# Design review: an antibody Fv against NrfJ

The starting design was an antibody Fv with no reliably predicted position on its target, NrfJ from unclassified Nitrosomonadales. All structures and changes in binding described here came from computation, not from experiment.

Target sequence, which may be one domain of NrfJ: MASTAVAAPQTNAADTAKPAVVLPAGHVPITAAPAAIQLTRKGKVLDVVDSPAYTYLQVTGDKAPVWLAAYKTDIAKGTVINYSDGVAMSNFHSKSLNRTFDTLIFVDRIEAEKK

Starting design: VH: QVQLQESGPGLVKPSETLSLTCTVSGGSSSNNNYVLGWIRQPPGKGLEWIGSISSNGRTSYNPSLKSRVTISVDTSKNQFSLKMNSMTAADTAVYYCARGTLLPFLPGPEEVSIVFEYWGQGTLVTVSS VL: QSALTQPPSVSGAPGQRVAISCTGSSANIGRGSPVHWYQQLPRTAPKLLIYGNSKRPSGVPDRFSGSQSGTSASLVITGLQPEDEADYFCQSARLPFLKVVFGTGTKVTVL

This is the structural model for those sequences.
């Protein structure tokens, strides 16, 4: 709601880019299928470290393995995954693991590859 | 200290593509934990995040705008850019570039937030025939 | 929820206290996403005022304070001064799901 009174409302439209409206009393929402997040990266899981806030996954990358932080998941070591772009953070210290990751990429979504 | 300056056309015709560039200067590289972002504000209205690009080139976009927005960086020129397709009158706004600092927050789960510490002065983009 | 809810306006006389609420949901503020506050003077860019719920950047007077409880946050201005007349926006964002969300904005009027 961003209602039209202050901020533009968020839309839930799938890939139809036209409508600009989402929901509330006096608002007109647009509902779409939840396939908006693109999984443009691929890698094989080399290590998994679980924590209260995140599941940390080390995956194969173009030149070297990379560490990902994702919403809690049960994906196992050895799995090939597809995952979204994410925001990189350098020298991230996890107090719960008492561990510093040199580079950690926070990703919105990951999925195991079907085959 | 970090300074940001938007540049680009102030007038765009309906259905055309907006292209803006932000030049980042004066900053040190002592803190690499940041994102470069675009935020807009229609006249008399609130702030809307458009999207951000991290220092490693990864992007994240407002879902309501994602299908028509591209953010890119040119590190050789200390610049990052916004392209927004299919402009309409509803896209008339002041467009800001900003640098968001990535900060971990304690106690509890180790959450990371984005704080827009540095803002450009903004550039008005009017969509009119 | 596409925006954090703020009252459209608050007012006070010089020297008085005003408070601005910022209401989110269990998906953002209620899940521990910290709240940041920006002051926007007329025809200027926003300026960071409070971050991490309650911390002040260097140069921000201590008459500005912030707090968070439940699904809401609050910005308090004590000793209201004429130069405090501005728009105030709250903001939250949290990784890994980067969803930067601004509040609807509050105009503070000094009477």
């Amino acid at each position: 709601m961003a209602s039209t009174a202050v901020a533009a409302p968020q839309t839930n439209a799938a890939d139809t880019a036209k409508p600009a409206v989402v929901l509330p009393a006096g608002h007109v929402p647009i509902t779409a299928a939840p396939a908006a997040i693109q999984l443009t990266r691929k890698g094989k899981v080399l290590d998994v470290v679980d924590s209260p806030a995140y599941t940390y996954l080390q995956v194969t990358g173009d030149k070297a393995p990379v560490w990902l932080a994702a919403y809690k998941t049960d994906i196992a070591k050895g799995t090939v995954i597809n995952y979204s772009d994410g925001v990189a953070m350098s020298n991230f210290h996890s107090k719960s693991l008492n561990r510093t990751f040199d580079t950690l990429i926070f990703v919105d979504r990951i999925e195991a590859e079907k085959k | 200290q970090v300074q940001l300056q938007e540049s680009g056309p102030g007038l765009v015709k309906p259905s055309e593509t907006l292209s803006l560039t932000c030049t980042v200067s004066g900053g040190s590289s002592s803190n690499n934990n940041y994102v470069l972002g675009w935020i807009r504000q229609p006249p008399g209205k609130g702030l809307e995040w458009i999207g951000s690009i991290s220092s490693n080139g990864r992007t994240s976009y407002n879902p309501s705008l994602k299908s028509r927005v591209t953010i890119s960086v040119d590190t050789s020129k200390n610049q990052f850019s916004l392209k927004m397709n299919s402009m309409t009158a509803a896209d008339t706004a002041v467009y800001y570039c900003a640098r968001g600092t990535l900060l971990p927050f304690l106690p509890g789960p180790e959450e990371v937030s984005i704080v827009f510490e540095y803002w450009g002065q903004g550039t008005l983009v009017t969509v009119s025939s | 929820q596409s925006a954090l809810t703020q009252p459209p306006s608050v007012s006070g006389a010089p020297g008085q206290r005003v408070a601005i609420s910022c209401t989110g949901s269990s998906a953002n503020i209620g899940r521990g996403s910290p709240v940041h506050w920006y002051q926007q003077l007329p025809r200027t860019a926003p300026k960071l005022l409070i971050y991490g719920n309650s911390k002040r950047p260097s140069g921000v007077p201590d008459r500005f304070s912030g707090s968070q409880s439940g699904t809401s946050a609050s910005l308090v201005i004590t000793g209201l001064q004429p130069e405090d007349e501005a728009d105030y926006f709250c903001q939250s964002a949290r990784l890994p799901f980067l969803k930067v969300v601004f509040g609807t904005g509050t105009k503070v009027t000094v009477l």

Numbering is sequential along each chain and follows no antibody scheme. Residues marked heavy or light belong to the binder.

## Trial 1: heavy 56

Substituting N to I at position 56 of the heavy chain was predicted to be deleterious. This CDR-H2 residue traded a polar amide for a branched hydrocarbon. Neither version docked convincingly, so no contacts explained the result.

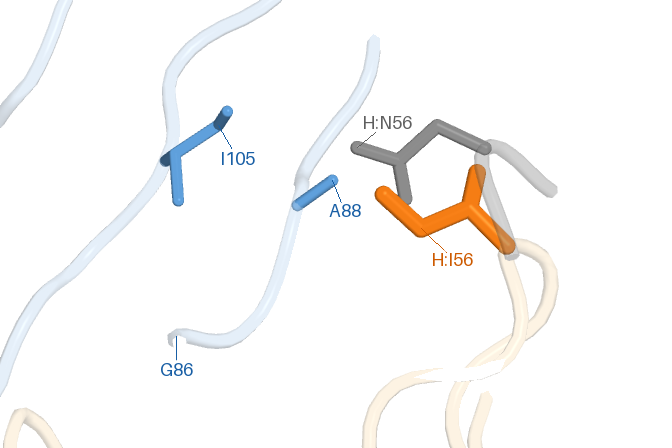
Heavy N to I at position 56 with target G86, A88 and I105; in close-ups the old side chain is gray, the new one orange and target residues blue. The close-ups each come from a single predicted structure, whose polar contacts are dashed; only those that persist from model to model count as bonds in the text.

## Trial 2: light 96

Light P to K at position 96 was predicted to impair binding. A flexible, positive side chain replaced a rigid ring in CDR-L3, but the Fv's placement stayed uncertain, as did the cause.

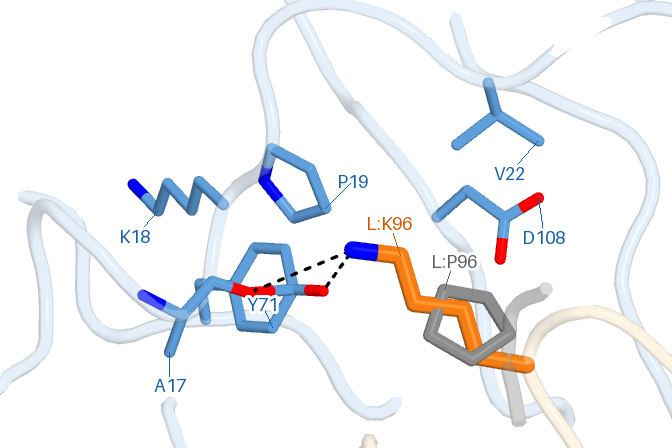
Light P to K at position 96, with the old binder laid onto the new pose, and target K18, Y71 and D108.

## Trial 3: light 31

For light R to A at position 31, the predicted effect was negative. CDR-L1 lost a long, charged side chain, with no dependable interface before or after to show why that mattered. The starting design remained the running best.

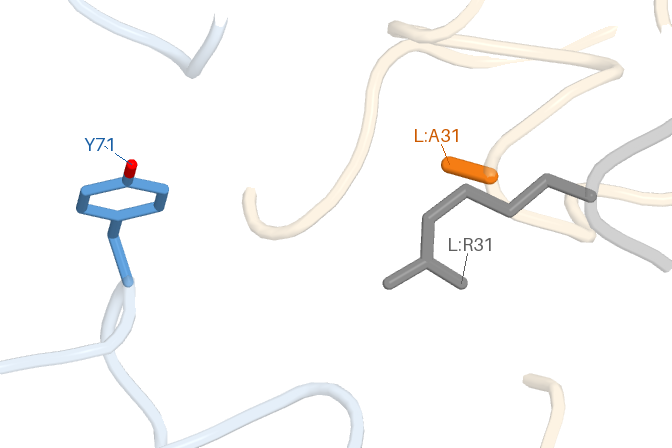
Light R to A at position 31 with target Y71.

## Trial 4: heavy 110, light 96 and 99

Heavy E to D at position 110, light P to M at position 96 and light K to R at position 99 were together predicted to be highly beneficial. The Fv now had a well-defined pose.

Heavy D110, in CDR-H3, lay against target Y54, F92 and S94. It hydrogen-bonded to target Y56, S94 and S96 and to the backbone of target K95 and S96. Light M96, in CDR-L3, nestled among target Y54, A69, A70, Y71 and F106. Light R99 made no lasting contact.

A short carboxylate plausibly suited that cluster of hydroxyls and backbone amides, while a pliable methionine could fit the aromatic patch. No substitution was isolated, however, and all three entered the new running best.

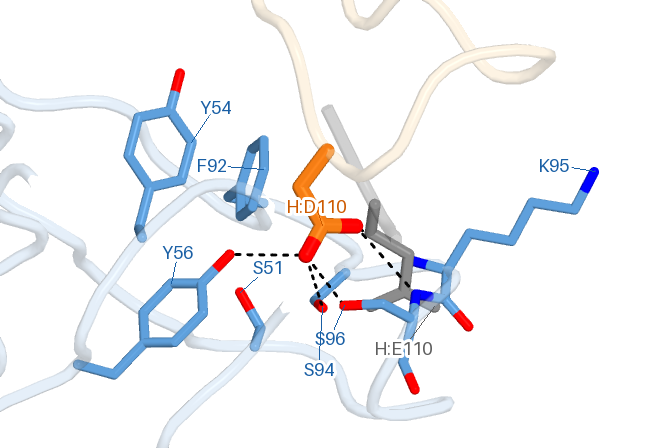
Heavy E to D at position 110 with target Y54, Y56, F92, S94, K95 and S96.

## Trial 5: light 95 and 98

With light L to R at position 95 and L to G at position 98, the design was expected to be a much weaker binder. Both CDR-L3 leucines had touched target V87, and light L95 had also reached target M89 and F106. The variant lost its defined pose, perhaps because one substitution brought charge onto this hydrophobic surface while the other uncovered it.

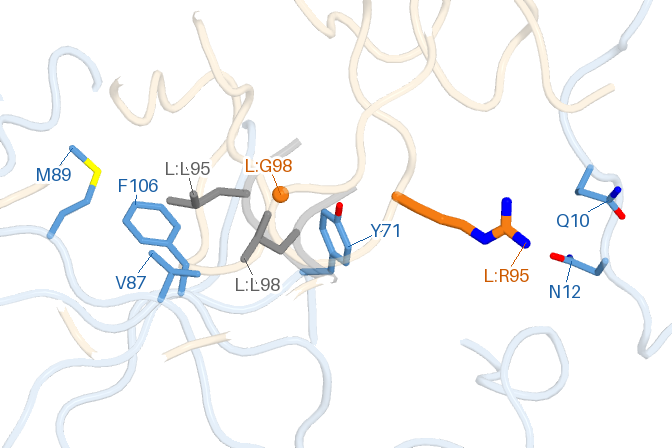
Light L to R at position 95 and L to G at position 98, laid onto the earlier pose, with target V87, M89 and F106.

## Trial 6: heavy 33 and 110, light 97

Heavy N to D at position 33, heavy D to T at position 110 and light F to Y at position 97 had a strongly negative predicted effect. Heavy N33, in CDR-H1, had rested on target M89 and hydrogen-bonded to the backbone of target S90. Light F97, in CDR-L3, had met target I37, Y71 and D108.

The variant could not be placed reliably. Threonine may have failed to sustain the hydrogen bonds of heavy D110, though either other substitution could have contributed.

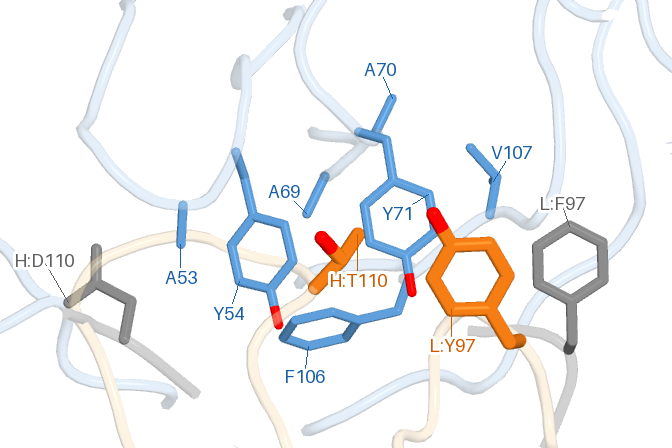
Heavy D to T at position 110 and light F to Y at position 97, laid onto the earlier pose, with target Y54, Y71 and F106.

## Trial 7: heavy 33, 54 and 109

Three heavy substitutions, N to R at position 33, S to G at position 54 and P to T at position 109, were predicted to impair binding severely. Heavy N33 had engaged target M89 and S90, heavy S54 in CDR-H2 had touched target V87, and heavy P109 in CDR-H3 had touched target A53. No clear pose survived. Arginine's bulk and the extra flexibility of two loops were both possible causes.

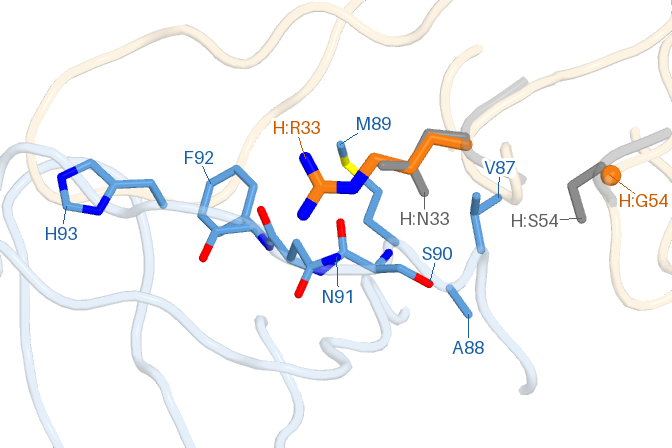
Heavy N to R at position 33 and S to G at position 54, laid onto the earlier pose, with target V87, M89 and S90.

## Trial 8: heavy 33

On its own, heavy N to F at position 33 was predicted to be highly deleterious. Docking became uncertain once the asparagine beside target M89 was gone. Phenylalanine might seem a good neighbor for methionine, but its side chain cannot hydrogen-bond to the backbone of target S90. The site probably needed a compact, neutral hydrogen-bonding group, which would also fit the trials containing aspartate and arginine here.

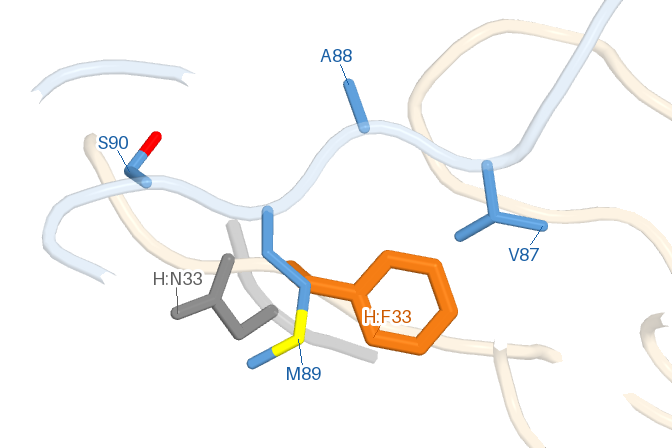
Heavy N to F at position 33, laid onto the earlier pose, with target V87, A88, M89 and S90.

## Trial 9: light 97

Light F to Y at position 97 was expected to give a weaker binder. Like phenylalanine, tyrosine lay against target I37, Y71 and D108, and its backbone still hydrogen-bonded to target D108. The pose shifted, but these unchanged contacts did not explain the cost of the hydroxyl.

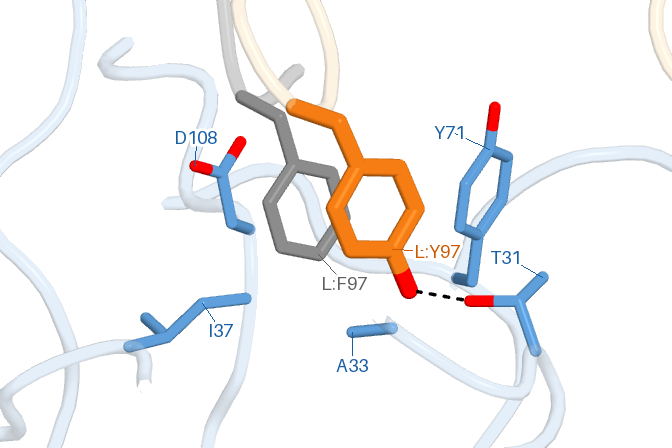
Light F to Y at position 97, with the old binder laid onto the new pose, and target I37, Y71 and D108.

## Trial 10: heavy 102 and 110, light 97

Combining heavy L to F at position 102, heavy D to N at position 110 and light F to Y at position 97 was predicted to impair binding greatly. In a different pose, heavy F102 in CDR-H3 kept leucine's contact with target M89, and light Y97 met target P34 instead of Y71 while retaining I37 and D108.

Heavy N110 held none of aspartate's contacts. Since the two are similar in shape, the hydrogen-bond network may have depended on the carboxylate, although the tyrosine was already unfavorable alone.

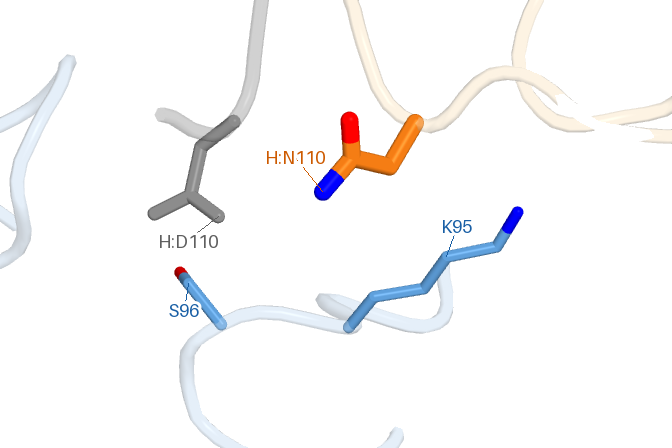
Heavy D to N at position 110, with the old binder laid onto the new pose, and target K95 and S96.

## Trial 11: heavy 111, light 97

The predicted effect of heavy E to S at position 111 with light F to G at position 97 was strongly negative. Heavy E111, in CDR-H3, had hydrogen-bonded to target Y54, whereas serine only grazed target F92. Light G97 lost phenylalanine's packing and the backbone bond to target D108, merely brushing target V87, F106, V107 and D108. The Fv docked differently, possibly because both loops lost support and glycine loosened CDR-L3.

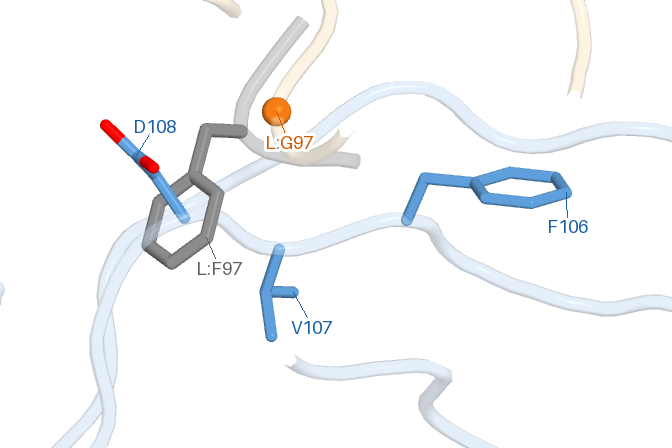
Light F to G at position 97, with the old binder laid onto the new pose, and target F106, V107 and D108.

## Trial 12: heavy 106, light 96

Heavy L to F at position 106, paired with light M to P at position 96, was expected to make a far weaker binder. The pose changed, and heavy F106 in CDR-H3 found no steady partner where leucine had only skimmed target K95.

The restored light P96 still touched target Y54, A70 and Y71 but missed target A69 and F106. This suggested that methionine's reach mattered, without excluding an effect of the heavy substitution.

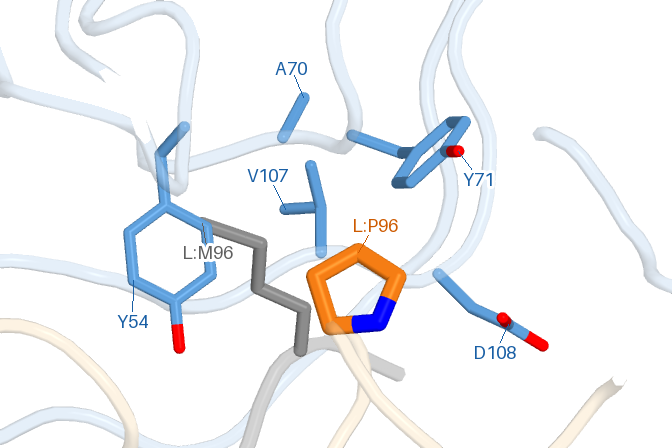
Light M to P at position 96, with the old binder laid onto the new pose, and target Y54, A70 and Y71.

## Trial 13: heavy 58

Heavy R to Y at position 58 was predicted to improve binding. This CDR-H2 arginine had stretched along target D85, G86 and V87 and formed a salt bridge with target D108. In a shifted pose, tyrosine covered the same stretch and hydrogen-bonded to target D108.

A flat, rigid ring may have fitted that surface at less cost in flexibility while still offering a polar tip. The variant replaced the trial 4 design as the running best.

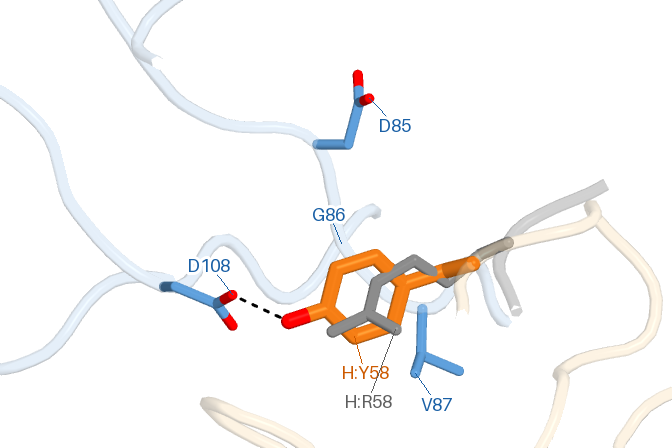
Heavy R to Y at position 58 with target D85, G86, V87 and D108.

## Trial 14: light 96 and 97

Light M to N at position 96 and F to K at position 97 were jointly predicted to be very deleterious. Methionine had occupied the patch around target Y54, Y71 and F106, and phenylalanine had contacted target N12, I37, Y71 and D108. The variant had no trustworthy pose. Burying an amide and a charge against largely nonpolar groups would probably have been costly, even with acidic target D108 nearby.

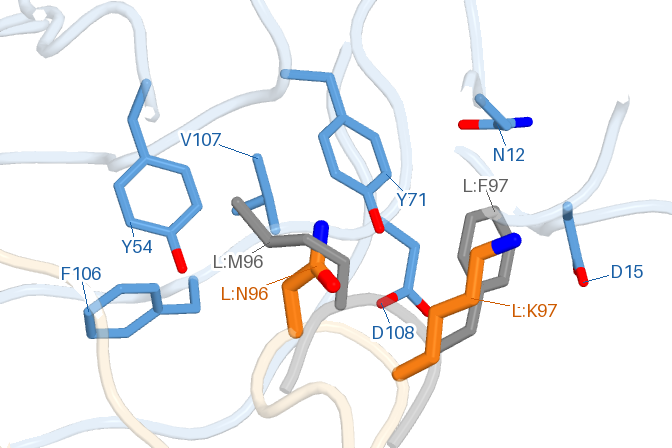
Light M to N at position 96 and F to K at position 97, laid onto the earlier pose, with target Y54, Y71, F106 and D108.

## Trial 15: light 31 and 97

For light R to A at position 31 with light F to P at position 97, the predicted effect was positive. Light A31 gave up arginine's faint contact with target Y71. Light P97 touched only target D108, losing phenylalanine's other partners and its backbone hydrogen bond.

As the pose shifted, heavy F105 in CDR-H3 came against target H93 and K95, and heavy P109 gained a backbone-to-backbone hydrogen bond with target K95. Packing was lost between heavy N56 and target V87, heavy V112 and target F106, and light L95 and target M89.

Proline may have stiffened CDR-L3 in a way that seated CDR-H3 better. The alanine had been unfavorable in trial 3, but in a different background, so neither substitution could take sole credit. Both were kept.

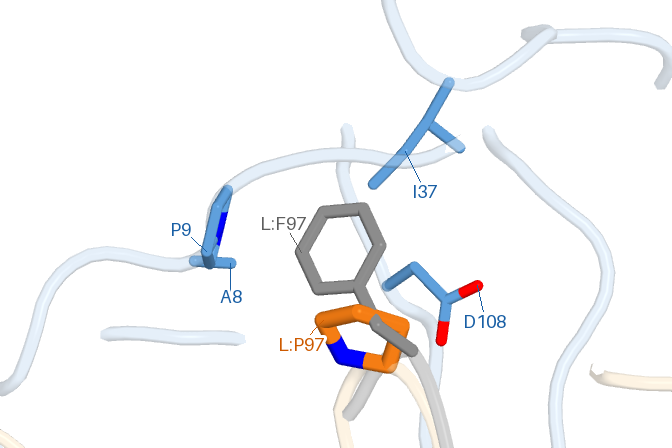
Light F to P at position 97, with the old binder laid onto the new pose, and target A8, P9, I37 and D108.

## The resulting design

The trial 15 design was the best overall, with a confidently modelled interface, and was expected to be a far stronger binder than the start. Its substituted residues were heavy Y58 and D110 and light A31, M96, P97 and R99.

Final design: VH: QVQLQESGPGLVKPSETLSLTCTVSGGSSSNNNYVLGWIRQPPGKGLEWIGSISSNGYTSYNPSLKSRVTISVDTSKNQFSLKMNSMTAADTAVYYCARGTLLPFLPGPDEVSIVFEYWGQGTLVTVSS VL: QSALTQPPSVSGAPGQRVAISCTGSSANIGAGSPVHWYQQLPRTAPKLLIYGNSKRPSGVPDRFSGSQSGTSASLVITGLQPEDEADYFCQSARLMPLRVVFGTGTKVTVL

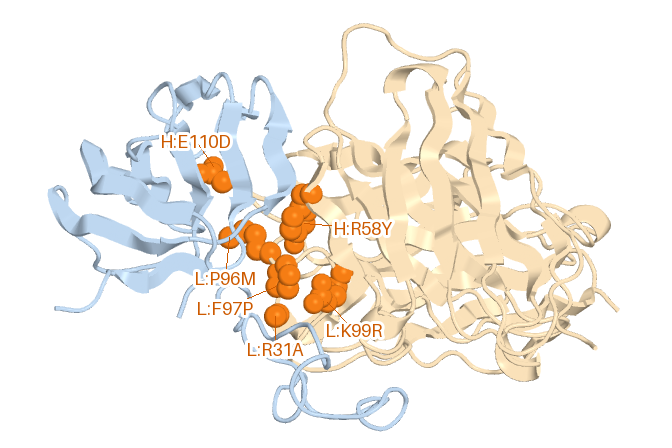
The whole final complex, with the target pale blue, the binder pale orange and side chains that differ from the start as orange spheres.

## What NrfJ wants from a binder

The predictions favored a polar anchor beside hydrophobic packing. A short carboxylate at heavy 110 engaged target Y56 and S94 to S96. A flexible nonpolar side chain at light 96 filled the patch around target Y54, Y71 and F106, while leucines at light 95 and 98 covered target V87. These preferences were inferred from contacts and combined substitutions.

Single substitutions gave more direct support to a small amide at heavy 33, facing the backbone of target S90, and to tyrosine over arginine at heavy 58, facing target D108. At light 97, the favored designs carried a nonpolar ring, either phenylalanine or, alongside light A31, proline.

The predictions argued against bulk at heavy 33 and tyrosine at light 97. They also disfavored every combination that replaced heavy D110 or put charge, an amide or glycine into light 95 to 98.